# Substitutions in a nanobody against an ArnR1-like protein

The target is the ArnR1-like winged helix-turn-helix domain-containing protein of a Thorarchaeota archaeon.

Target sequence: MESSESSTIATFSAETIRHLIGGMGIELLSLIQQGCVNDYELKRYSSITQGCLDVKIPLLKTLSLLTGDSDGYEITALGETFLQRVLGWED

Starting nanobody, numbered sequentially along the chain: DVQLVESGGGVVQPGGSLRLSCVASGYTDSLIVIGWYRQAPGKEREKVAHIFWSGGTVYADSAKGRFTISRDESKNTVYLQMNSLRPEDTAAYYCRAQGLSPSEDYWGQGTLVTVSS

Modelled complex:
Amino acid sequence: MESSESSTIATFSAETIRHLIGGMGIELLSLIQQGCVNDYELKRYSSITQGCLDVKIPLLKTLSLLTGDSDGYEITALGETFLQRVLGWED
Amino acid sequence: DVQLVESGGGVVQPGGSLRLSCVASGYTDSLIVIGWYRQAPGKEREKVAHIFWSGGTVYADSAKGRFTISRDESKNTVYLQMNSLRPEDTAAYYCRAQGLSPSEDYWGQGTLVTVSS
């Protein structure tokens, strides 16, 4: 049917995104989708460090998989689609 | 290549508990996540819970508050502690492990859980 005017998935393949964000990027998206929406919660419910967040969060935002800031992240529809493709996991 | 072996299934009364184990063997260094799926008779397979190598856990709504996933890194074993079991938890439970590459997607053969009076 009709394609969107622009799509980050159409710009980059899922394989490319996997390599760019790594396993920890996938973990971050999954935790945020589940409800761990700030730096404090992400660090509390995983072993992810602030240094990792400082690198991975900007990358996820640049890829349009995530929005928000350190007080309130939200996964995008594109991010949810990406997770379904790579993990086959739905909340 | 990775092999997954589930154990700990059985028959239990409603309100009871079971602990499932999944032992991973082979070349497990590239895995990023391991978890549990289940399939009840006549139903589609559904996600239950998974745990990332860095320790992050994700639960399906049906599992939250009753099930706990954990990992013993020294034994390459992932556990699913299932409490307050209900008849609707009756299913074959499957362990699944995934790596970063799409080809790194492994399933066990399953362990049967039956919750009935």

Every structure and binding effect here is computed rather than measured.

## G56I and Q98I

Provided G56I and Q98I are present, the binder's hold on the target is predicted to loosen. In the starting design, Gly56 in CDR2 makes a backbone hydrogen bond to target Glu27, while Gln98 in CDR3 bonds to the backbone of target Val86 and rests against target Leu87. The variant cannot be placed reliably, and either isoleucine could be responsible. The starting design remains the incumbent, the best so far.

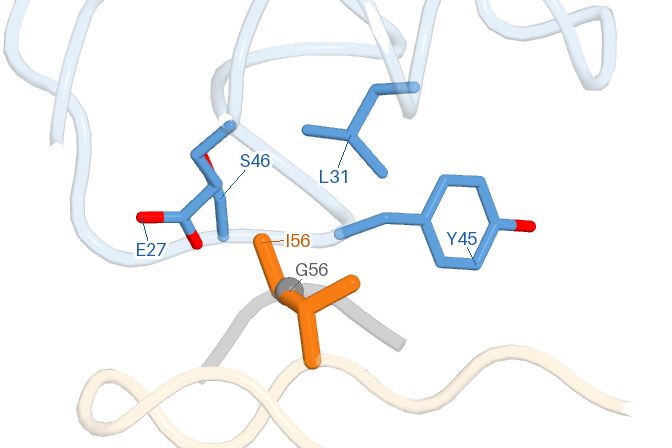
G56I near target Glu27, Leu31, Tyr45 and Ser46, with the old residue in gray, the new in orange and the target's residues in blue. The close-ups each come from a single predicted structure, whose polar contacts are dashed; only those that persist from model to model count as bonds in the text.

## W53S and P102E

The pairing of W53S and P102E is a predicted gain for binding and becomes the incumbent. In CDR2, Trp53 has no consistent partner, whereas Ser53 grazes target Glu27, and binder Ser54 adds a backbone hydrogen bond to that glutamate. In CDR3, Pro102 lies against target Glu15, so Glu102 brings like charges together. That would normally be a cost, and the source of the gain is unresolved.

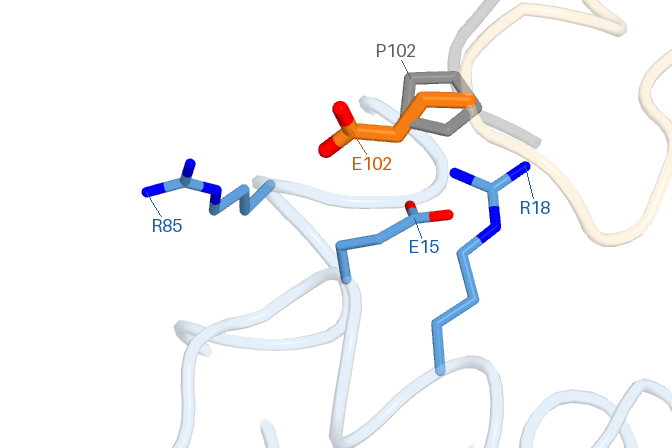
P102E near target Glu15, Arg18 and Arg85.

## R96K and L100M

In simulations of the complex, the R96K and L100M variant is predicted to bind far less favorably than the incumbent. In CDR3, Arg96 hydrogen-bonds to the backbone of target Leu87, and Leu100 touches target Arg18 and Gly22. Both substitutions look conservative, yet no dependable binding mode emerges, and their effects cannot be separated.

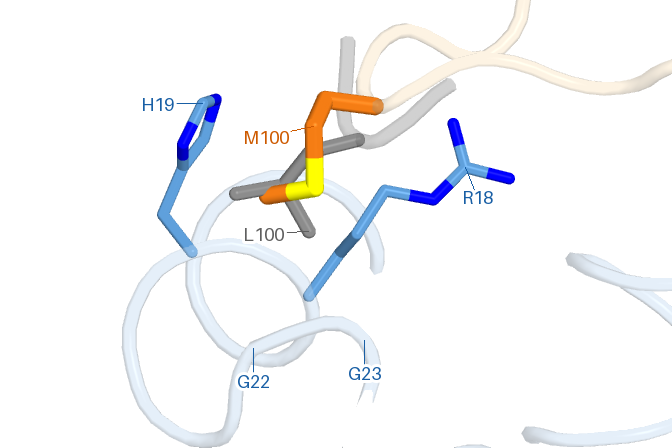
L100M near target Arg18, His19, Gly22 and Gly23.

## S101Y

With S101Y, predicted binding suffers. Ser101 in CDR3 makes a backbone hydrogen bond to target Arg18. Tyrosine leans against target His19 instead, and binder Ser54 loses its backbone bond to target Glu27. The ring's new contact apparently fails to repay the lost bonds, so serine stays.

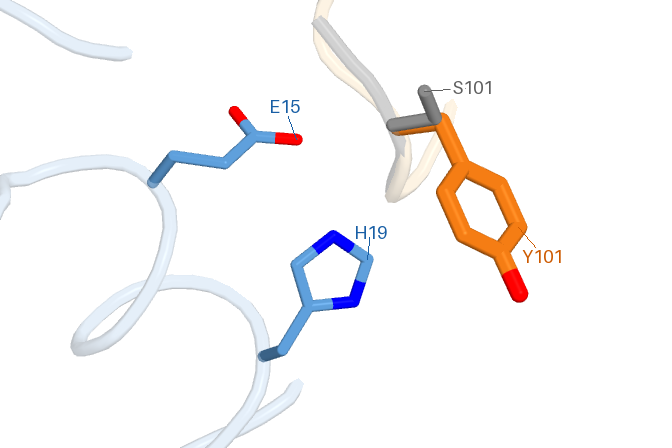
S101Y near target Glu15 and His19.

## H50K

Versus the incumbent, the H50K variant is predicted to be the stronger binder, and it takes over. His50 in CDR2 sits against target Trp89, while lysine only brushes target Leu87. Elsewhere, binder Ser54 gains contact with target Ile48, and binder Thr57 loses its backbone bond to target Gln34. The loop may settle differently, but these contacts offer no clear explanation.

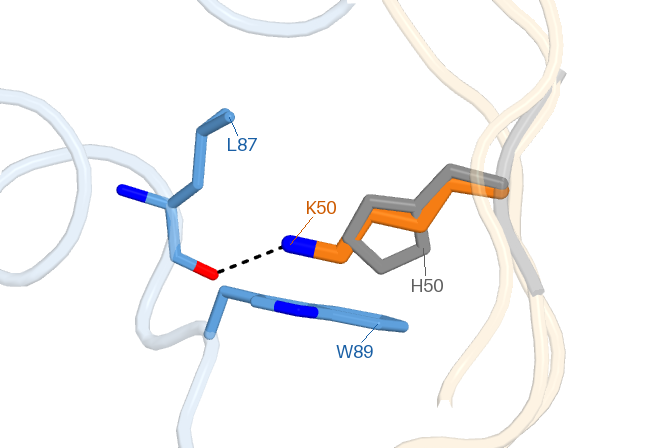
H50K near target Leu87 and Trp89.

## L100N

With L100N, the modelled binder appears to grip the target more tightly, making this the new incumbent. Asparagine gives up the CDR3 leucine's packing against target Arg18, His19 and Gly22 but keeps the backbone hydrogen bond to Arg18. Binder Thr57 regains its bond to target Gln34. This suggests that hydrophobic packing at position 100 is dispensable.

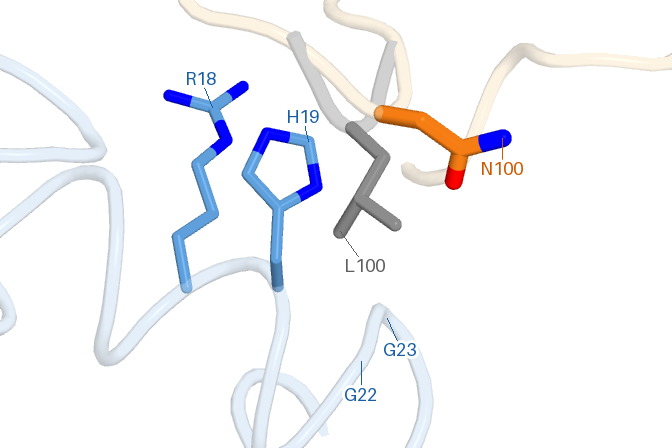
L100N near target Arg18, His19, Gly22 and Gly23.

## E102P

Provided E102P is present, the binder's hold is expected to loosen sharply. In the incumbent, Glu102 of CDR3 makes a backbone hydrogen bond to target Glu15 despite their like charges, whereas proline only rests against it. Binder Lys50 and Phe52 gain contacts with target Leu87, but the links to target Ile48 and Gln34 from binder Ser54 and Thr57 disappear. Proline lacks an amide hydrogen and restricts the backbone, which may explain why glutamate does better.

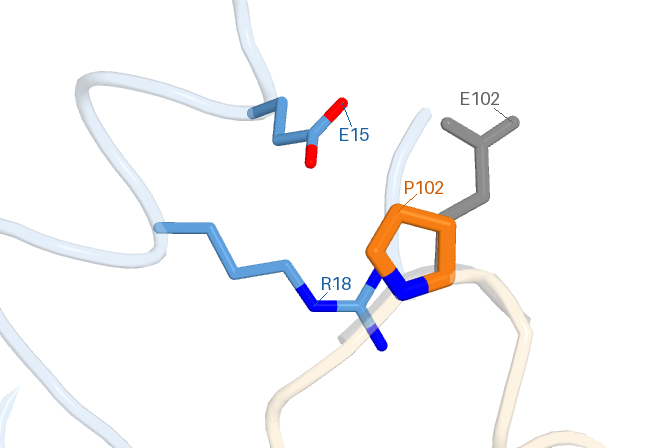
E102P near target Glu15 and Arg18.

## Y59E

Y59E is a predicted loss for binding. Tyrosine and glutamate at this CDR2 position make the same backbone hydrogen bond to target Gln34, so the contacts do not explain the difference. Tyr59 is retained.

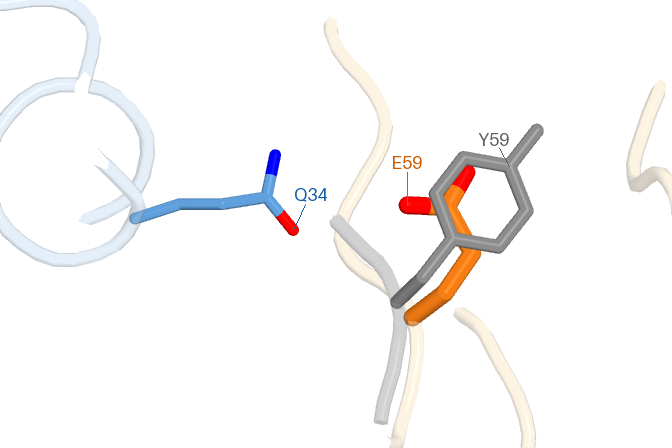
Y59E near target Gln34.

## S54G and S101G

In simulations, the S54G and S101G variant is predicted to bind less favorably than the incumbent. Gly54 in CDR2 keeps its backbone bonds to target Glu27 and Ser47 but loses serine's side-chain bond to Glu27 and its contact with target Ile48. Gly101 in CDR3 no longer bonds to target Arg18. New contacts from binder Phe52 and Gly55 do not make up the deficit, to which either glycine may contribute by making its loop more flexible.

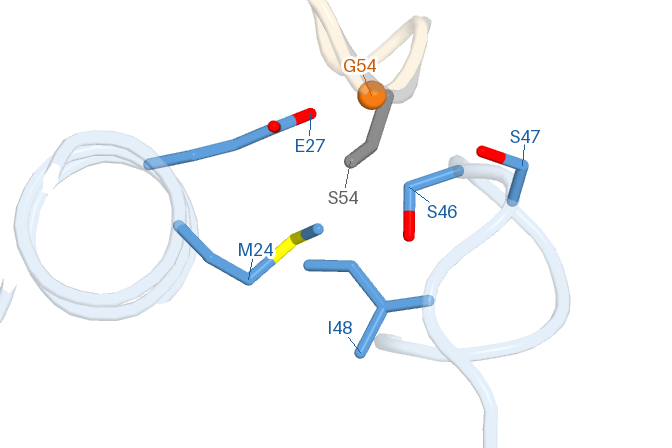
S54G near target Met24, Glu27, Ser47 and Ile48.

## I32P and S53N

When I32P and S53N are combined, predicted binding suffers badly. Ile32 in CDR1 covers target Gly23, and Ser53 in CDR2 lightly touches target Glu27. The variant finds no convincing placement. Proline could distort the backbone at the end of CDR1, although the asparagine cannot be ruled out.

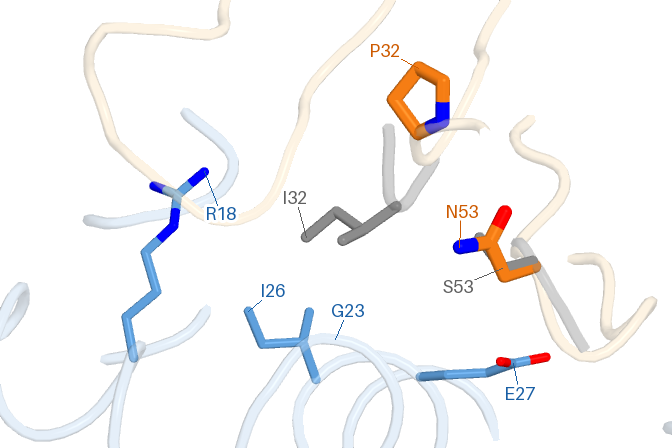
I32P and S53N overlaid on the incumbent's pose, near target Arg18, Gly23, Ile26 and Glu27.

## Q98I

Versus the incumbent, the Q98I variant is predicted to be much the weaker binder. Isoleucine preserves this CDR3 position's packing against target Leu87 but cannot reproduce glutamine's hydrogen bond to the backbone of target Val86. Binder Ser54 also loses touch with target Ile48. Val86 lies near the end of a target helix, where backbone carbonyls often lack partners, so a side-chain donor probably matters here.

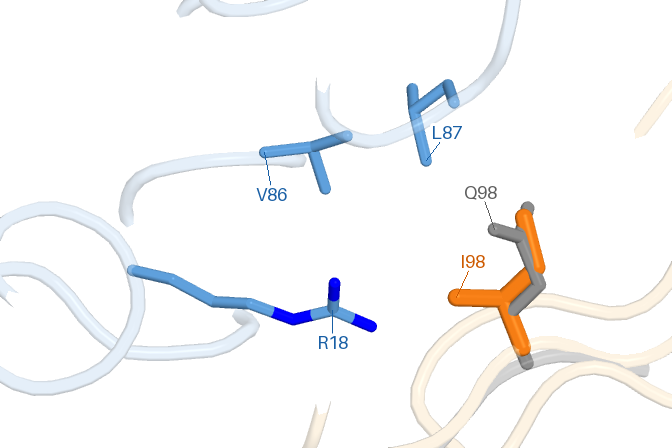
Q98I near target Arg18, Val86 and Leu87.

## Q98V and E102R

With Q98V and E102R in CDR3, the modelled binder appears to bind far less tightly and has no trustworthy orientation. Arginine might seem a natural partner for target Glu15, but valine, like isoleucine, removes the donor to target Val86. That loss could be enough, so the variant says little about the charge reversal.

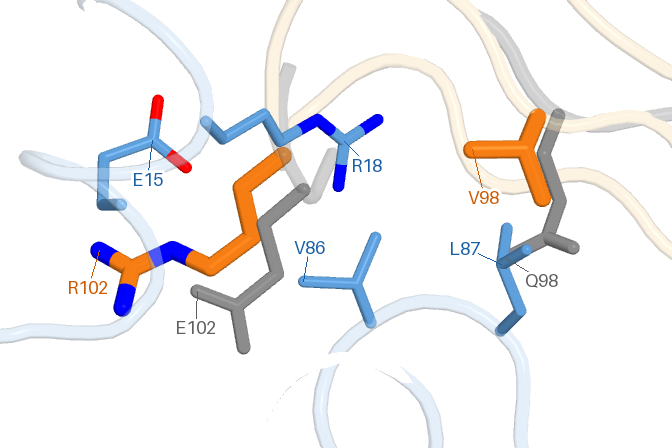
Q98V and E102R near target Glu15, Arg18, Val86 and Leu87.

## S54F and N100L

Provided S54F and N100L are present, the binder's hold is predicted to tighten, and both pass into the incumbent. Phe54 in CDR2 loses serine's side-chain bond but keeps the backbone bonds to target Glu27 and Ser47, and its ring lies against target Met24, Glu27 and Ile48. Leu100 in CDR3 again meets target His19 and Gly22.

Nearby, binder Phe52 trades target Ile26 for Leu87, binder Gly55 bonds to target Glu27, and binder Ser101 releases target Arg18. Because asparagine earlier outperformed leucine at position 100, the ring is the likelier source of the gain, though it is not tested alone.

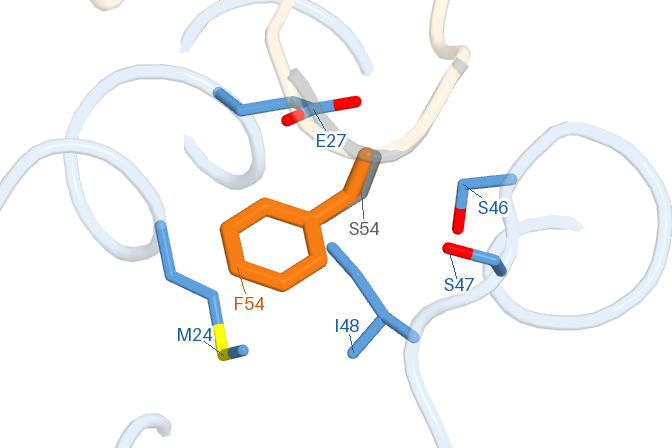
S54F near target Met24, Glu27, Ser47 and Ile48.

## F54K

F54K is a large predicted loss for binding, leaving no reliable model of the complex. Lysine could in principle pair with target Glu27, but the CDR2 ring it replaces also touches target Met24 and Ile48. A charge is probably costly between these hydrophobic side chains, so Phe54 stays.

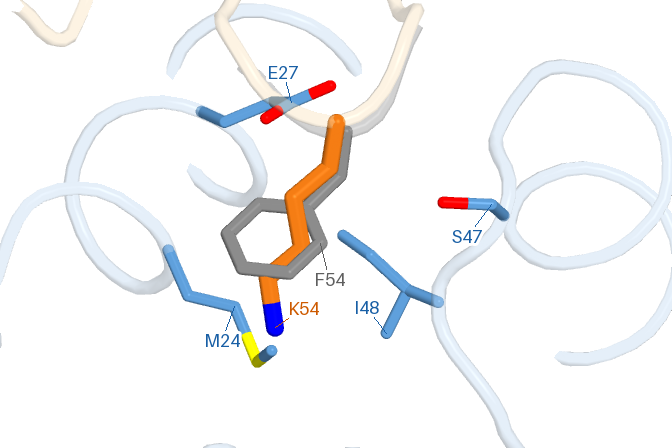
F54K overlaid on the incumbent's pose, near target Met24, Glu27, Ser47 and Ile48.

## F54V and R96Y

In simulations, the F54V and R96Y variant is predicted to bind far less favorably than the incumbent, and its placement is uncertain. Valine shortens the reach of CDR2 toward target Met24 and Ile48. Tyrosine removes the CDR3 arginine, which now bonds to the backbones of target Leu87 and Gly88. Either change could account for the result.

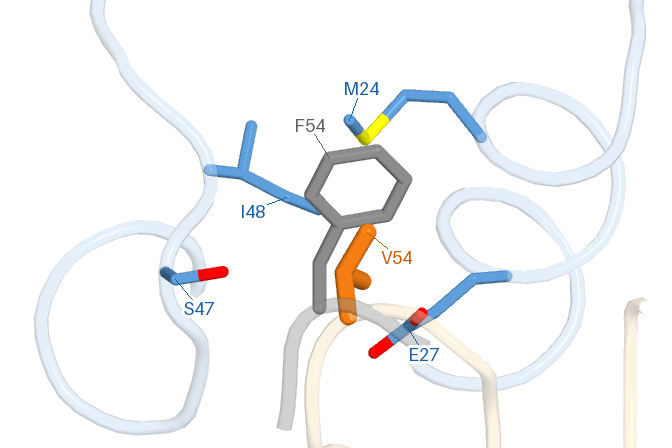
F54V near target Met24, Glu27, Ser47 and Ile48.

## L100F and S101A

With L100F and S101A together in CDR3, predicted binding suffers greatly and no clear binding mode remains. Leu100 fits against target His19 and Gly22, while Ser101 only skims target Arg18 and His19. A rigid ring may crowd this stretch of target helix, but the alanine's share is unknown.

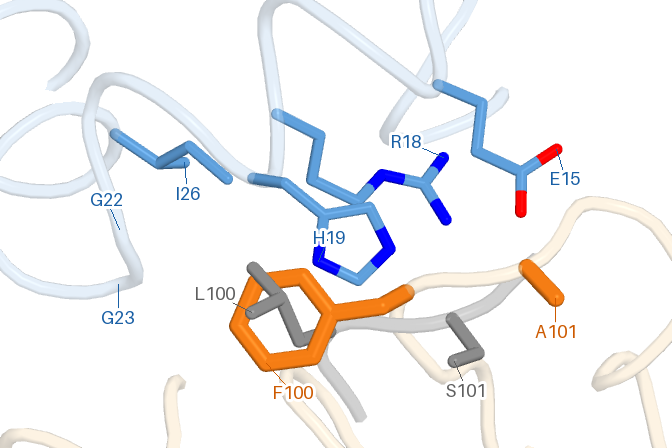
L100F and S101A near target Arg18, His19, Gly22 and Gly23.

## R96Y

Versus the incumbent, the R96Y variant is predicted to be a far weaker binder, with no credible placement. Tyrosine's hydroxyl is probably a poor substitute for the guanidinium group with which CDR3 reaches the backbones of target Leu87 and Gly88. Since R96Y is so costly alone, the previous pairing with F54V cannot tell us how valine fares.

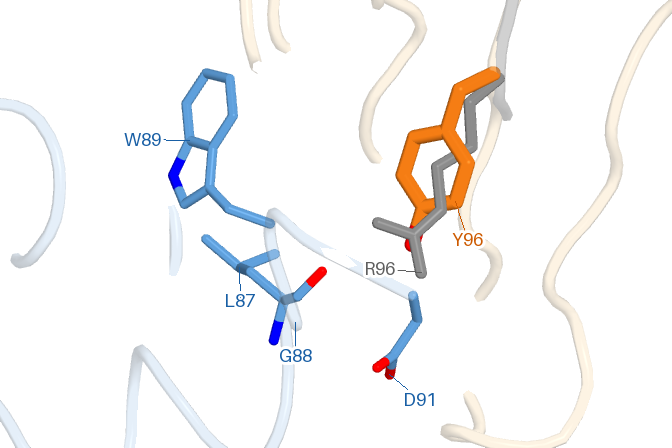
R96Y overlaid on the incumbent's pose, near target Leu87, Gly88, Trp89 and Asp91.

## I32V and F52E

With I32V and F52E, the modelled binder appears to bind much less tightly and cannot be positioned with confidence. Valine trims the CDR1 side chain over target Gly23. Glutamate replaces a CDR2 ring nestled against target Glu27, Ser30 and Leu87, introducing a negative charge beside Glu27. That seems the more disruptive change, though neither is isolated.

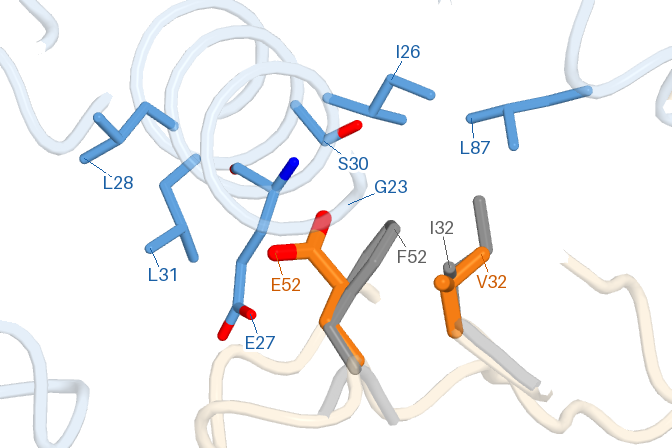
I32V and F52E overlaid on the incumbent's pose, near target Gly23, Glu27, Ser30 and Leu87.

## F54M

Provided F54M is present, the binder's hold is predicted to stay about the same, and the incumbent stands. Methionine covers target Met24, Glu27 and Ile48 as phenylalanine does and keeps backbone bonding to target Glu27 and Ser47, although framework Tyr37 of the binder loses contact with target Trp89. This CDR2 site seems to reward a large nonpolar side chain, aromatic or not.

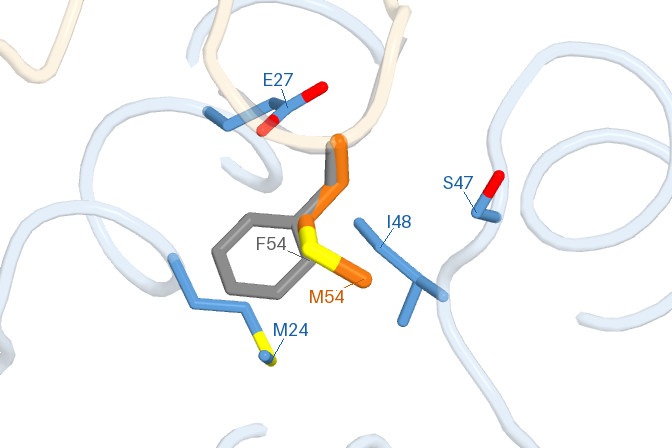
F54M near target Met24, Glu27, Ser47 and Ile48.

## The final design

The best design carries H50K, W53S, S54F and P102E, with position 100 back at leucine. It is predicted to bind far better than the starting nanobody, through a confidently modelled interface.

Final sequence: DVQLVESGGGVVQPGGSLRLSCVASGYTDSLIVIGWYRQAPGKEREKVAKIFSFGGTVYADSAKGRFTISRDESKNTVYLQMNSLRPEDTAAYYCRAQGLSESEDYWGQGTLVTVSS

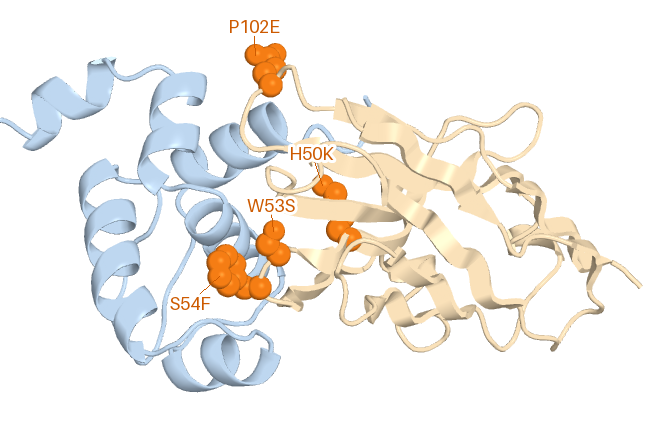
The final complex, with the target in pale blue, the binder in pale orange and the side chains that differ from the start as orange spheres.

## What this target wants from a binder

In CDR2, the predictions favor phenylalanine or methionine at position 54, against target Met24 and Ile48, beside a Phe52 ring that meets target Glu27, Ser30 and Leu87. The backbone of binder residues 54 to 59 supplies hydrogen bonds to target Glu27, Ser47 and Gln34, so the loop's shape is probably worth preserving.

In CDR3, they favor the hydrogen-bond donors Arg96 and Gln98, directed at the target backbone from Val86 to Gly88. Binder position 100 bonds to target Arg18 through its backbone and accepts leucine or asparagine. Binder Ile32 covers target Gly23, while framework Tyr37 touches target Trp89 and framework Lys47 forms a salt bridge with target Glu90. Binder Lys50 and Glu102 are also favored, although neither makes a steady contact in the final model.

The clearest things to avoid in the binder are lysine at 54, tyrosine at 96, isoleucine at 98 and proline at 102, with smaller predicted penalties for glutamate at 59 and tyrosine at 101. Substitutions seen only in losing pairs, including those at positions 32, 52 and 56, call for caution but remain individually untested.